# Design review: a nanobody against a Bet v I/Major latex protein domain-containing protein

The target was a Bet v I/Major latex protein domain-containing protein from Pentapetalae.

Target sequence, possibly a single domain of the protein: MGVTGKLEVEVDIKCHGDLFHELFGKKPHHLPNITPDKVHICNAHEGDFGKPGSVISWDYTLDGKKCVAKEIVEAIDEENKSVRFKIIEGDLLKEFKCLTISVHVIPRGEETAVKWLAEFEKIADDGPYPTKIMDFCISITKDIEDHHLKA

Starting nanobody, numbered sequentially along the chain: EVQLQASGGGLVQAGGSLRLSCAASGRITSRNLFAWFRQAPGKEREFVTAINARGTVSSYTDSVKGRFTISRDNAKNTVYLEMNSLKPEDTAVYYCATVPSFMPLADILNGKFDYWGQGTQVTVSS

Backbone model:
Amino acid sequence: MGVTGKLEVEVDIKCHGDLFHELFGKKPHHLPNITPDKVHICNAHEGDFGKPGSVISWDYTLDGKKCVAKEIVEAIDEENKSVRFKIIEGDLLKEFKCLTISVHVIPRGEETAVKWLAEFEKIADDGPYPTKIMDFCISITKDIEDHHLKA
Amino acid sequence: EVQLQASGGGLVQAGGSLRLSCAASGRITSRNLFAWFRQAPGKEREFVTAINARGTVSSYTDSVKGRFTISRDNAKNTVYLEMNSLKPEDTAVYYCATVPSFMPLADILNGKFDYWGQGTQVTVSS
Repeated sequence: MGVTGKLEVEVDIKCHGDLFHELFGKKPHHLPNITPDKVHICNAHEGDFGKPGSVISWDYTLDGKKCVAKEIVEAIDEENKSVRFKIIEGDLLKEFKCLTISVHVIPRGEETAVKWLAEFEKIADDGPYPTKIMDFCISITKDIEDHHLKA
Repeated sequence: EVQLQASGGGLVQAGGSLRLSCAASGRITSRNLFAWFRQAPGKEREFVTAINARGTVSSYTDSVKGRFTISRDNAKNTVYLEMNSLKPEDTAVYYCATVPSFMPLADILNGKFDYWGQGTQVTVSS
């Protein structure tokens, strides 16, 4: 039995939140164009982008190391502007038995918050919390914001 | 220099509520990250929750989520922890801490903050 828990972080952004929900919910394959030094490849292995149940693969760089992940899109919630991904293969599962990552867009008047939630079970009780992947999510959130504000 | 004064602790029955305050003075900006930590008797100090320059950083464990809420008053440079549905396991000295800006989550969880308050005792009786 490993330690289970949740880690969540909100990031305030100045661009419209619908851009974030559309990106992660329908067009995740656009991320390599937005933040190519961090996210290199996004492919649909089963199903299509924008559909729950689809299987998406990622090639990315975290802490200077090239990584891979494969995930199932478990849910896309258009009303609450959230997307949930269950990690099924890749480097993240070297430290976690289970890992689900969700992104939520929360309106705050003229500004928006992007909330990232990791739900996990560690392989080892003294293993790390998913801080590195969550810092990665924060970093790509800032890159997405920068891309849209410069356009 | 920065000084932090944590207050609002006390003795409360299980199921009760408390509001902790952390008043900050000195070189504080809207970009400062504030956090609450707690240390129960015989235990290591643990992260509870944090709030960044523009919003709320929610707690990252189920043990306090939905029961504890962090907020801040920028005009008073004061951070609050609203504690509801208190349990005996919440008994601890609660510390507030701050750092000039956001930092990696591992550093937040490990308490790598520049300034710390003296703490305020919360005791929850069964």

All structures and binding outcomes here are computed predictions, with no experimental measurements behind them.

## Trial 1: S58L

The binder's S58, in CDR2, only grazed the target's strand residue E8. Predicted affinity for the target after S58L was greatly reduced.

The variant could not be placed on the target with confidence, so there were no new contacts to explain the loss. A bulky, nonpolar leucine may have kept CDR2 from settling against the strand. The starting design remained the incumbent.

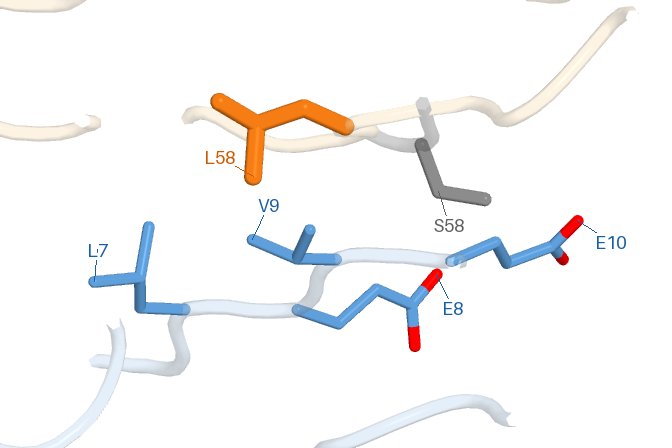
S58L is shown laid onto the earlier design's pose, with the old side chain in gray, the new one in orange and target residues L7, E8, V9 and E10 in blue. Dashes in these pictures mark polar contacts in a single prediction; some don't hold up in repeat predictions, and the text doesn't count them.

## Trial 2: R54Y+S58A

Both mutations lay in CDR2, where R54 lightly touched the target's D12 and S58 its E8. The predicted effect of R54Y+S58A was much weaker binding.

No reliable bound structure emerged. Removing a positive charge and the serine hydroxyl beside acidic target residues could have been costly, but the two effects could not be separated. Neither mutation was kept.

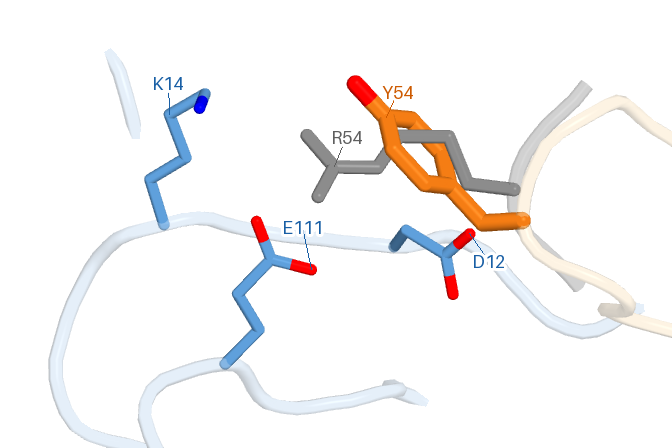
R54Y is shown laid onto the earlier design's pose, near target residues D12, K14 and E111.

## Trial 3: T56P+P104N+L105F

T56 in CDR2 brushed the target's E10, and P104 in CDR3 brushed its D135. The neighbouring binder residue L105 nestled against the target's V9, T131, M134, D135 and I138, with a hydrogen bond from its backbone to D135. In the T56P+P104N+L105F variant, the binder's predicted hold on the target was far weaker.

The binding mode was too uncertain to identify a cause. Proline at 56 removed a backbone NH that could pair with a strand, asparagine at 104 may have loosened CDR3, and phenylalanine may have been too large for the leucine's site. The incumbent stood.

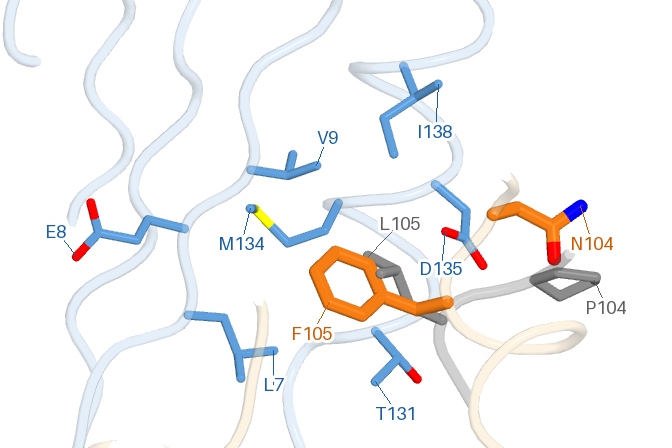
L105F and P104N are shown with target residues including V9, T131, M134, D135 and I138.

## Trial 4: R54S+F102W+P104G

The original residues all made marginal contacts: R54 in CDR2 with the target's D12, and F102 and P104 in CDR3 with its I138 and D135, respectively. Computed affinity after R54S+F102W+P104G was sharply reduced.

This variant also lacked a trustworthy placement. The lost charge, the larger ring and the more flexible loop were all plausible causes, and none was tested alone. The starting design was retained.

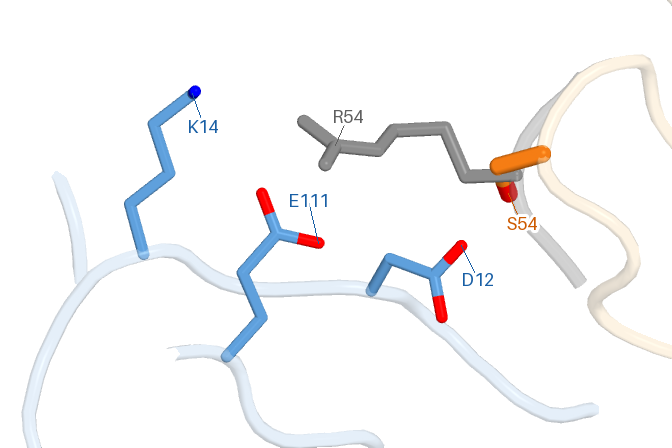
R54S is shown laid onto the earlier design's pose, beside target residues D12, K14 and E111.

## Trial 5: R54K+F102Y

These conservative mutations replaced the binder's R54, just in reach of the target's D12, and F102, just in reach of its helix residue I138. The predicted effect of R54K+F102Y was stronger binding.

K54 formed a backbone-to-backbone hydrogen bond with the target's D12, while Y102 still only skimmed I138. Elsewhere, L109 in CDR3 gained packing against the target's L7. The new bond suggested that CDR2 sat better along the strand, although the gain could not be assigned to either mutation. This variant became the incumbent.

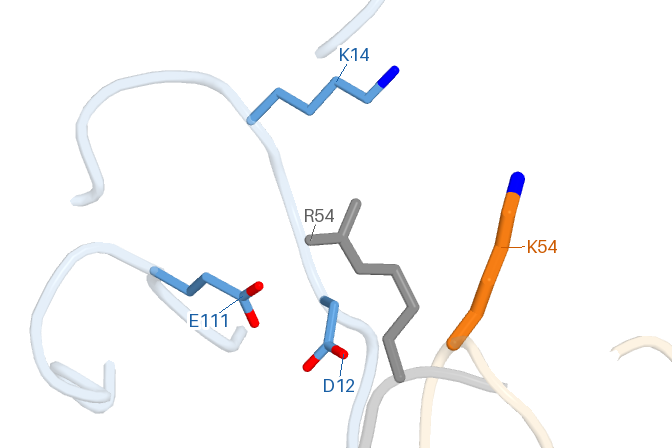
R54K is shown with target residues D12, K14 and E111.

## Trial 6: A53D

A53, in CDR2, had only a glancing contact with the target's D12. In the A53D variant, the binder's modelled hold on the target was stronger.

D53 was just as peripheral as the alanine, so the contacts did not explain the gain. Aspartate often stabilizes turns, and it may have favored a loop shape suited to binding. A53D was carried forward alongside R54K+F102Y.

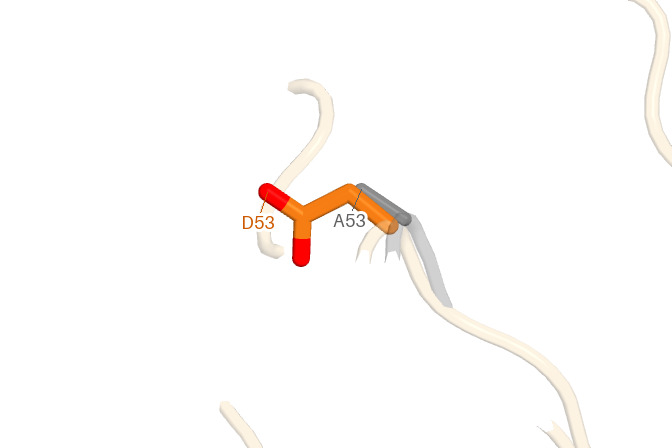
A53D is shown with no target residue close enough to be drawn.

## Trial 7: S58Y

In the incumbent, the backbone of the binder's S58 was now hydrogen-bonded to that of the target's E8. Predicted affinity after S58Y was greatly reduced.

No dependable complex was obtained. As with leucine, a large side chain may have hindered the close approach needed for backbone pairing, at least with the surrounding CDR2 sequence as it then stood. Serine was kept.

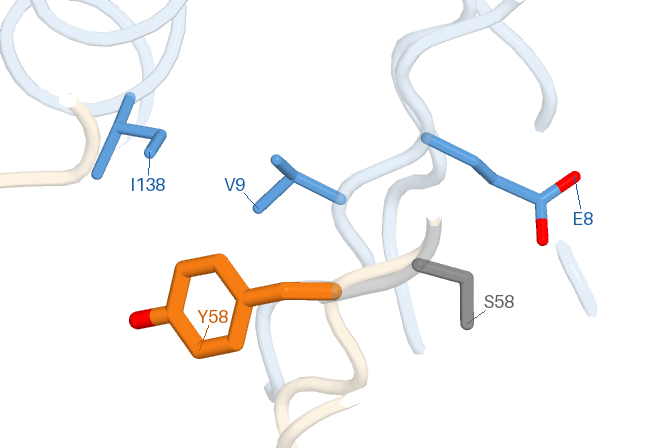
S58Y is shown laid onto the earlier design's pose, with target residues E8, V9 and I138.

## Trial 8: S58V+L105M

The binder's S58 paired with the backbone of the target's E8, while L105 bridged the target's strand at V9 and its helix at T131, M134, D135 and I138. The expected effect of S58V+L105M was much weaker binding.

V58 lay against the target's V9 instead of bonding to E8. M105 kept the backbone bond to D135 and reached the target's L7, but no longer packed against D135 or I138. The binder's K54 and T56 lost their backbone bonds to the target's D12 and E10. Its V57 left V9 and paired with E10, its S59 paired with E8, and its Y60 met the target's Y129.

CDR2 thus appeared to have slipped along the target strand by one residue. That change of register probably accounted for the loss, though either mutation could have triggered it. Both were dropped.

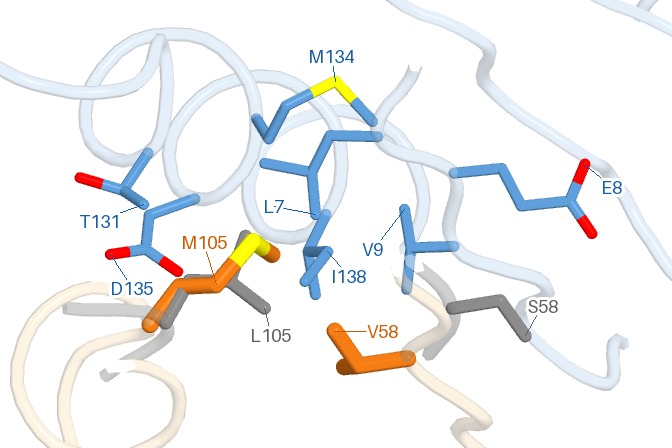
L105M and S58V are shown with target strand residues L7, E8 and V9 and helix residues T131, M134, D135 and I138.

## Trial 9: G55V+V57F+Y102F

In CDR2, G55 lay at the fringe of the target's E10 and D12, and V57 rested on its V9. In CDR3, Y102, here returned to the starting phenylalanine, grazed the target's V9 and I138. In the G55V+V57F+Y102F variant, the binder's predicted hold on the target was stronger.

F57 covered the target's L7 as well as V9, and F102 packed against I138, while V55 made only light contact with V9, E10 and V11. The binder's L105 gave up V9, and its L109 traded L7 for T131. Fuller coverage of the nonpolar surface between strand and helix was a likely reason for the gain, with the credit belonging to the set. This variant became the incumbent.

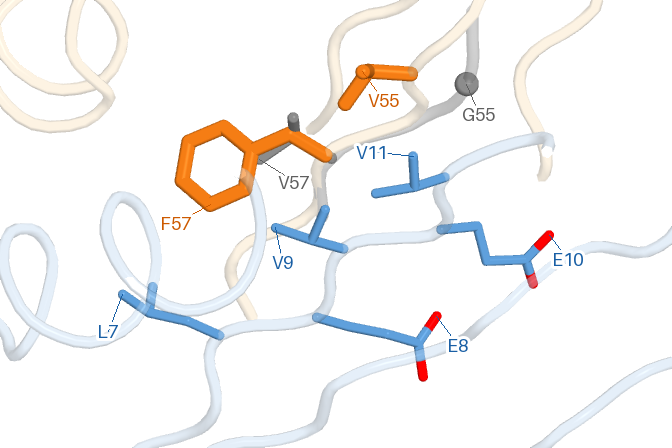
V57F and G55V are shown with target residues L7, E8, V9, E10 and V11.

## Trial 10: T29N+K54R+V55I

T29 in CDR1 had no persistent contact with the target, and V55 skimmed its V9, E10 and V11. The binder's K54 by now lay against the target's V11 and D12, paired with the D12 backbone and formed a salt bridge with E145. Computed affinity after T29N+K54R+V55I was essentially unchanged.

N29 likewise made no lasting contact. R54 kept the backbone pairing and salt bridge and added a hydrogen bond to the D12 backbone, while packing on V11 passed to I55. The mutations seemed to redistribute contacts without a net benefit, and the incumbent stayed.

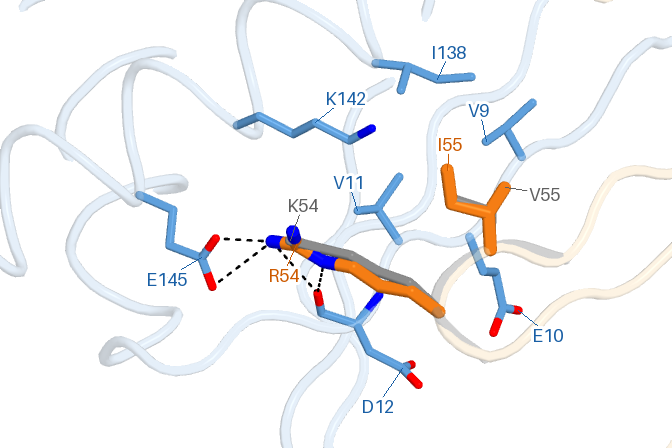
K54R and V55I are shown with target residues including V9, E10, V11, D12 and E145.

## Trial 11: K54R+F57V

The binder's K54 engaged the target's V11, D12 and E145, and its F57 covered L7 and V9. The computed effect of K54R+F57V was that binding became neither stronger nor weaker.

R54 again held D12 and E145, while V57 reached only V9. The binder's V55 picked up the target's V11, L105 regained V9, and L109 lost T131. Neighbouring side chains may have compensated for the missing ring, which suggested that phenylalanine at 57 was not essential. Neither mutation was adopted.

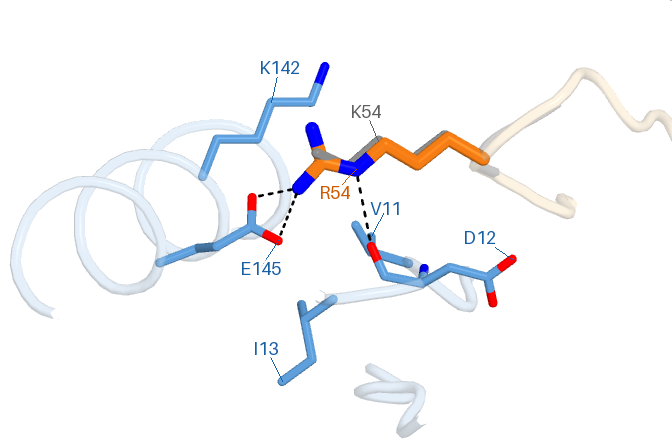
K54R is shown with target residues V11, D12, I13, K142 and E145.

## Trial 12: S58T

This mutation added a methyl group to the binder's S58, the backbone partner of the target's E8. In the S58T variant, the binder's modelled hold on the target was about the same.

T58 preserved the bond to E8. Threonine, also small and carrying a hydroxyl, apparently allowed the same pairing while adding nothing useful. The incumbent kept its serine.

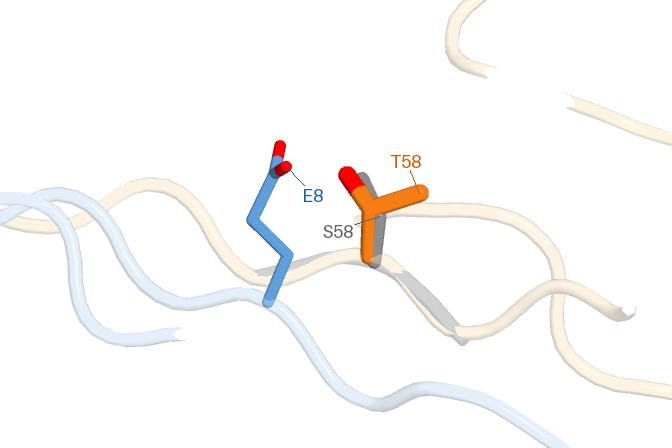
S58T is shown beside the target's E8.

## Trial 13: F57V+L105V

Both mutations shrank nonpolar binder side chains: F57, which lay on the target's L7 and V9, and L105, which lay on its T131, M134, D135 and I138. Predicted affinity after F57V+L105V was roughly unchanged.

V57 retained V9. V105 lost M134 and I138 but gained L7, and it kept T131 and D135, including the backbone hydrogen bond. The binder's L109 moved from T131 to L7. This patch seemed able to accept more than one arrangement of nonpolar side chains. The incumbent was not replaced.

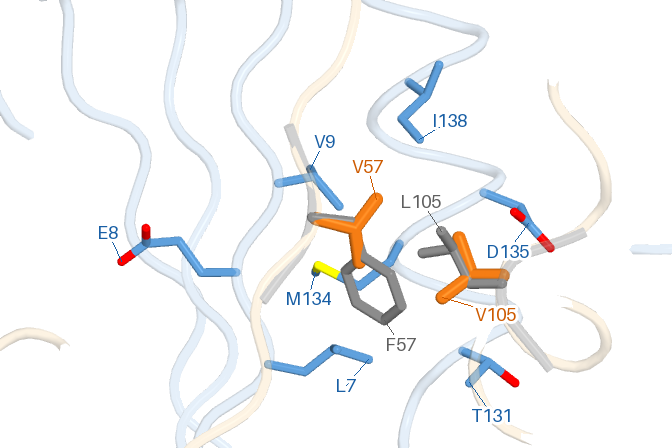
L105V and F57V are shown with target residues including L7, V9, T131, M134, D135 and I138.

## Trial 14: F102V+P104Y

In CDR3, F102 rested against the target's I138, and P104 just reached its D135. The expected effect of F102V+P104Y was weaker binding.

V102 made no consistent contact with the target, and Y104, despite its size, only brushed D135. Lost packing on I138 was a plausible cause, although removing the proline may also have loosened the loop. Both mutations were discarded.

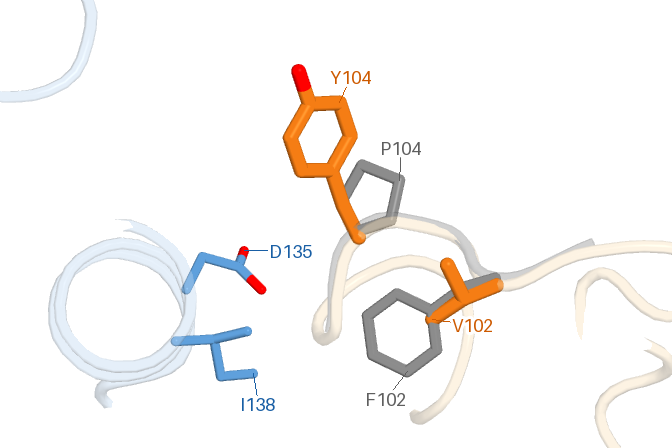
F102V and P104Y are shown with target residues D135 and I138.

## Trial 15: T56D+S58Y+A106L

The binder's T56 and S58 paired with the backbones of the target's E10 and E8, and A106 in CDR3 sat against its T131. In the T56D+S58Y+A106L variant, the binder's predicted hold on the target was weaker.

Both backbone bonds survived, but D56 put a negative charge close to E10, and L106 kept only slight contact with T131. The binder's Y60 lost its packing on E8, while V55 gained packing on V11. Charge repulsion and poorer fit could both have contributed. Tyrosine at 58 was compatible with pairing here, unlike in trial 7, so its effect probably depended on the surrounding sequence. The incumbent stood.

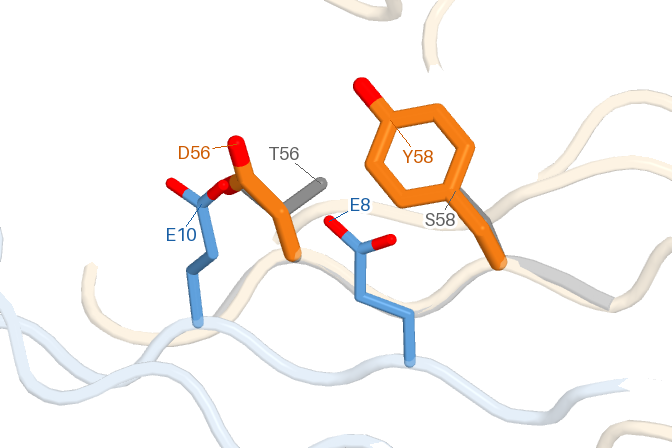
T56D and S58Y are shown with target residues E8 and E10.

## Final design: A53D+R54K+G55V+V57F

The best design overall came from trial 9. It had a confidently modelled interface and was predicted to bind far better than the starting nanobody.

Final sequence: EVQLQASGGGLVQAGGSLRLSCAASGRITSRNLFAWFRQAPGKEREFVTAINDKVTFSSYTDSVKGRFTISRDNAKNTVYLEMNSLKPEDTAVYYCATVPSFMPLADILNGKFDYWGQGTQVTVSS

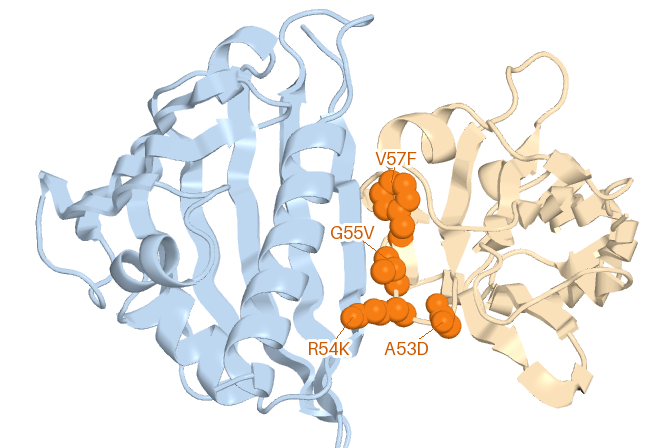
The whole final complex is shown with the target in pale blue, the binder in pale orange and the side chains changed by A53D+R54K+G55V+V57F as orange spheres.

## What this target wants from a binder

The predictions favored a binder that paired along the target's strand in a particular register, with binder positions 54, 56, 58 and 60 bonded backbone to backbone with the target's D12, E10, E8 and K6. Salt bridges flanked this stretch, from the binder's K54 to the target's E145 and from framework residue D62 to the target's K6. The framework's Y60 also lay against K6 and E8 and hydrogen-bonded to E8. The favored side chains were lysine or arginine at 54, serine or threonine at 58, and aspartate at 53, which helped without any clear new contact.

The predictions also favored nonpolar cover across the strand and helix. The binder's F57 lay on the target's L7 and V9, F102 on I138, A106 on T131, and L109 on Y129 and T131. Its L105 spanned the helix and bonded through its backbone to D135. Valine was tolerated at 57 and 105 in the combinations tried.

The predictions argued most directly against bulky residues at 58, and also disfavored a shifted strand register. Evidence from combined mutations was less specific, but it cautioned against losing the positive charge at 54, placing proline or aspartate at 56, using valine or tryptophan at 102, replacing P104, putting phenylalanine or methionine at 105, and enlarging A106.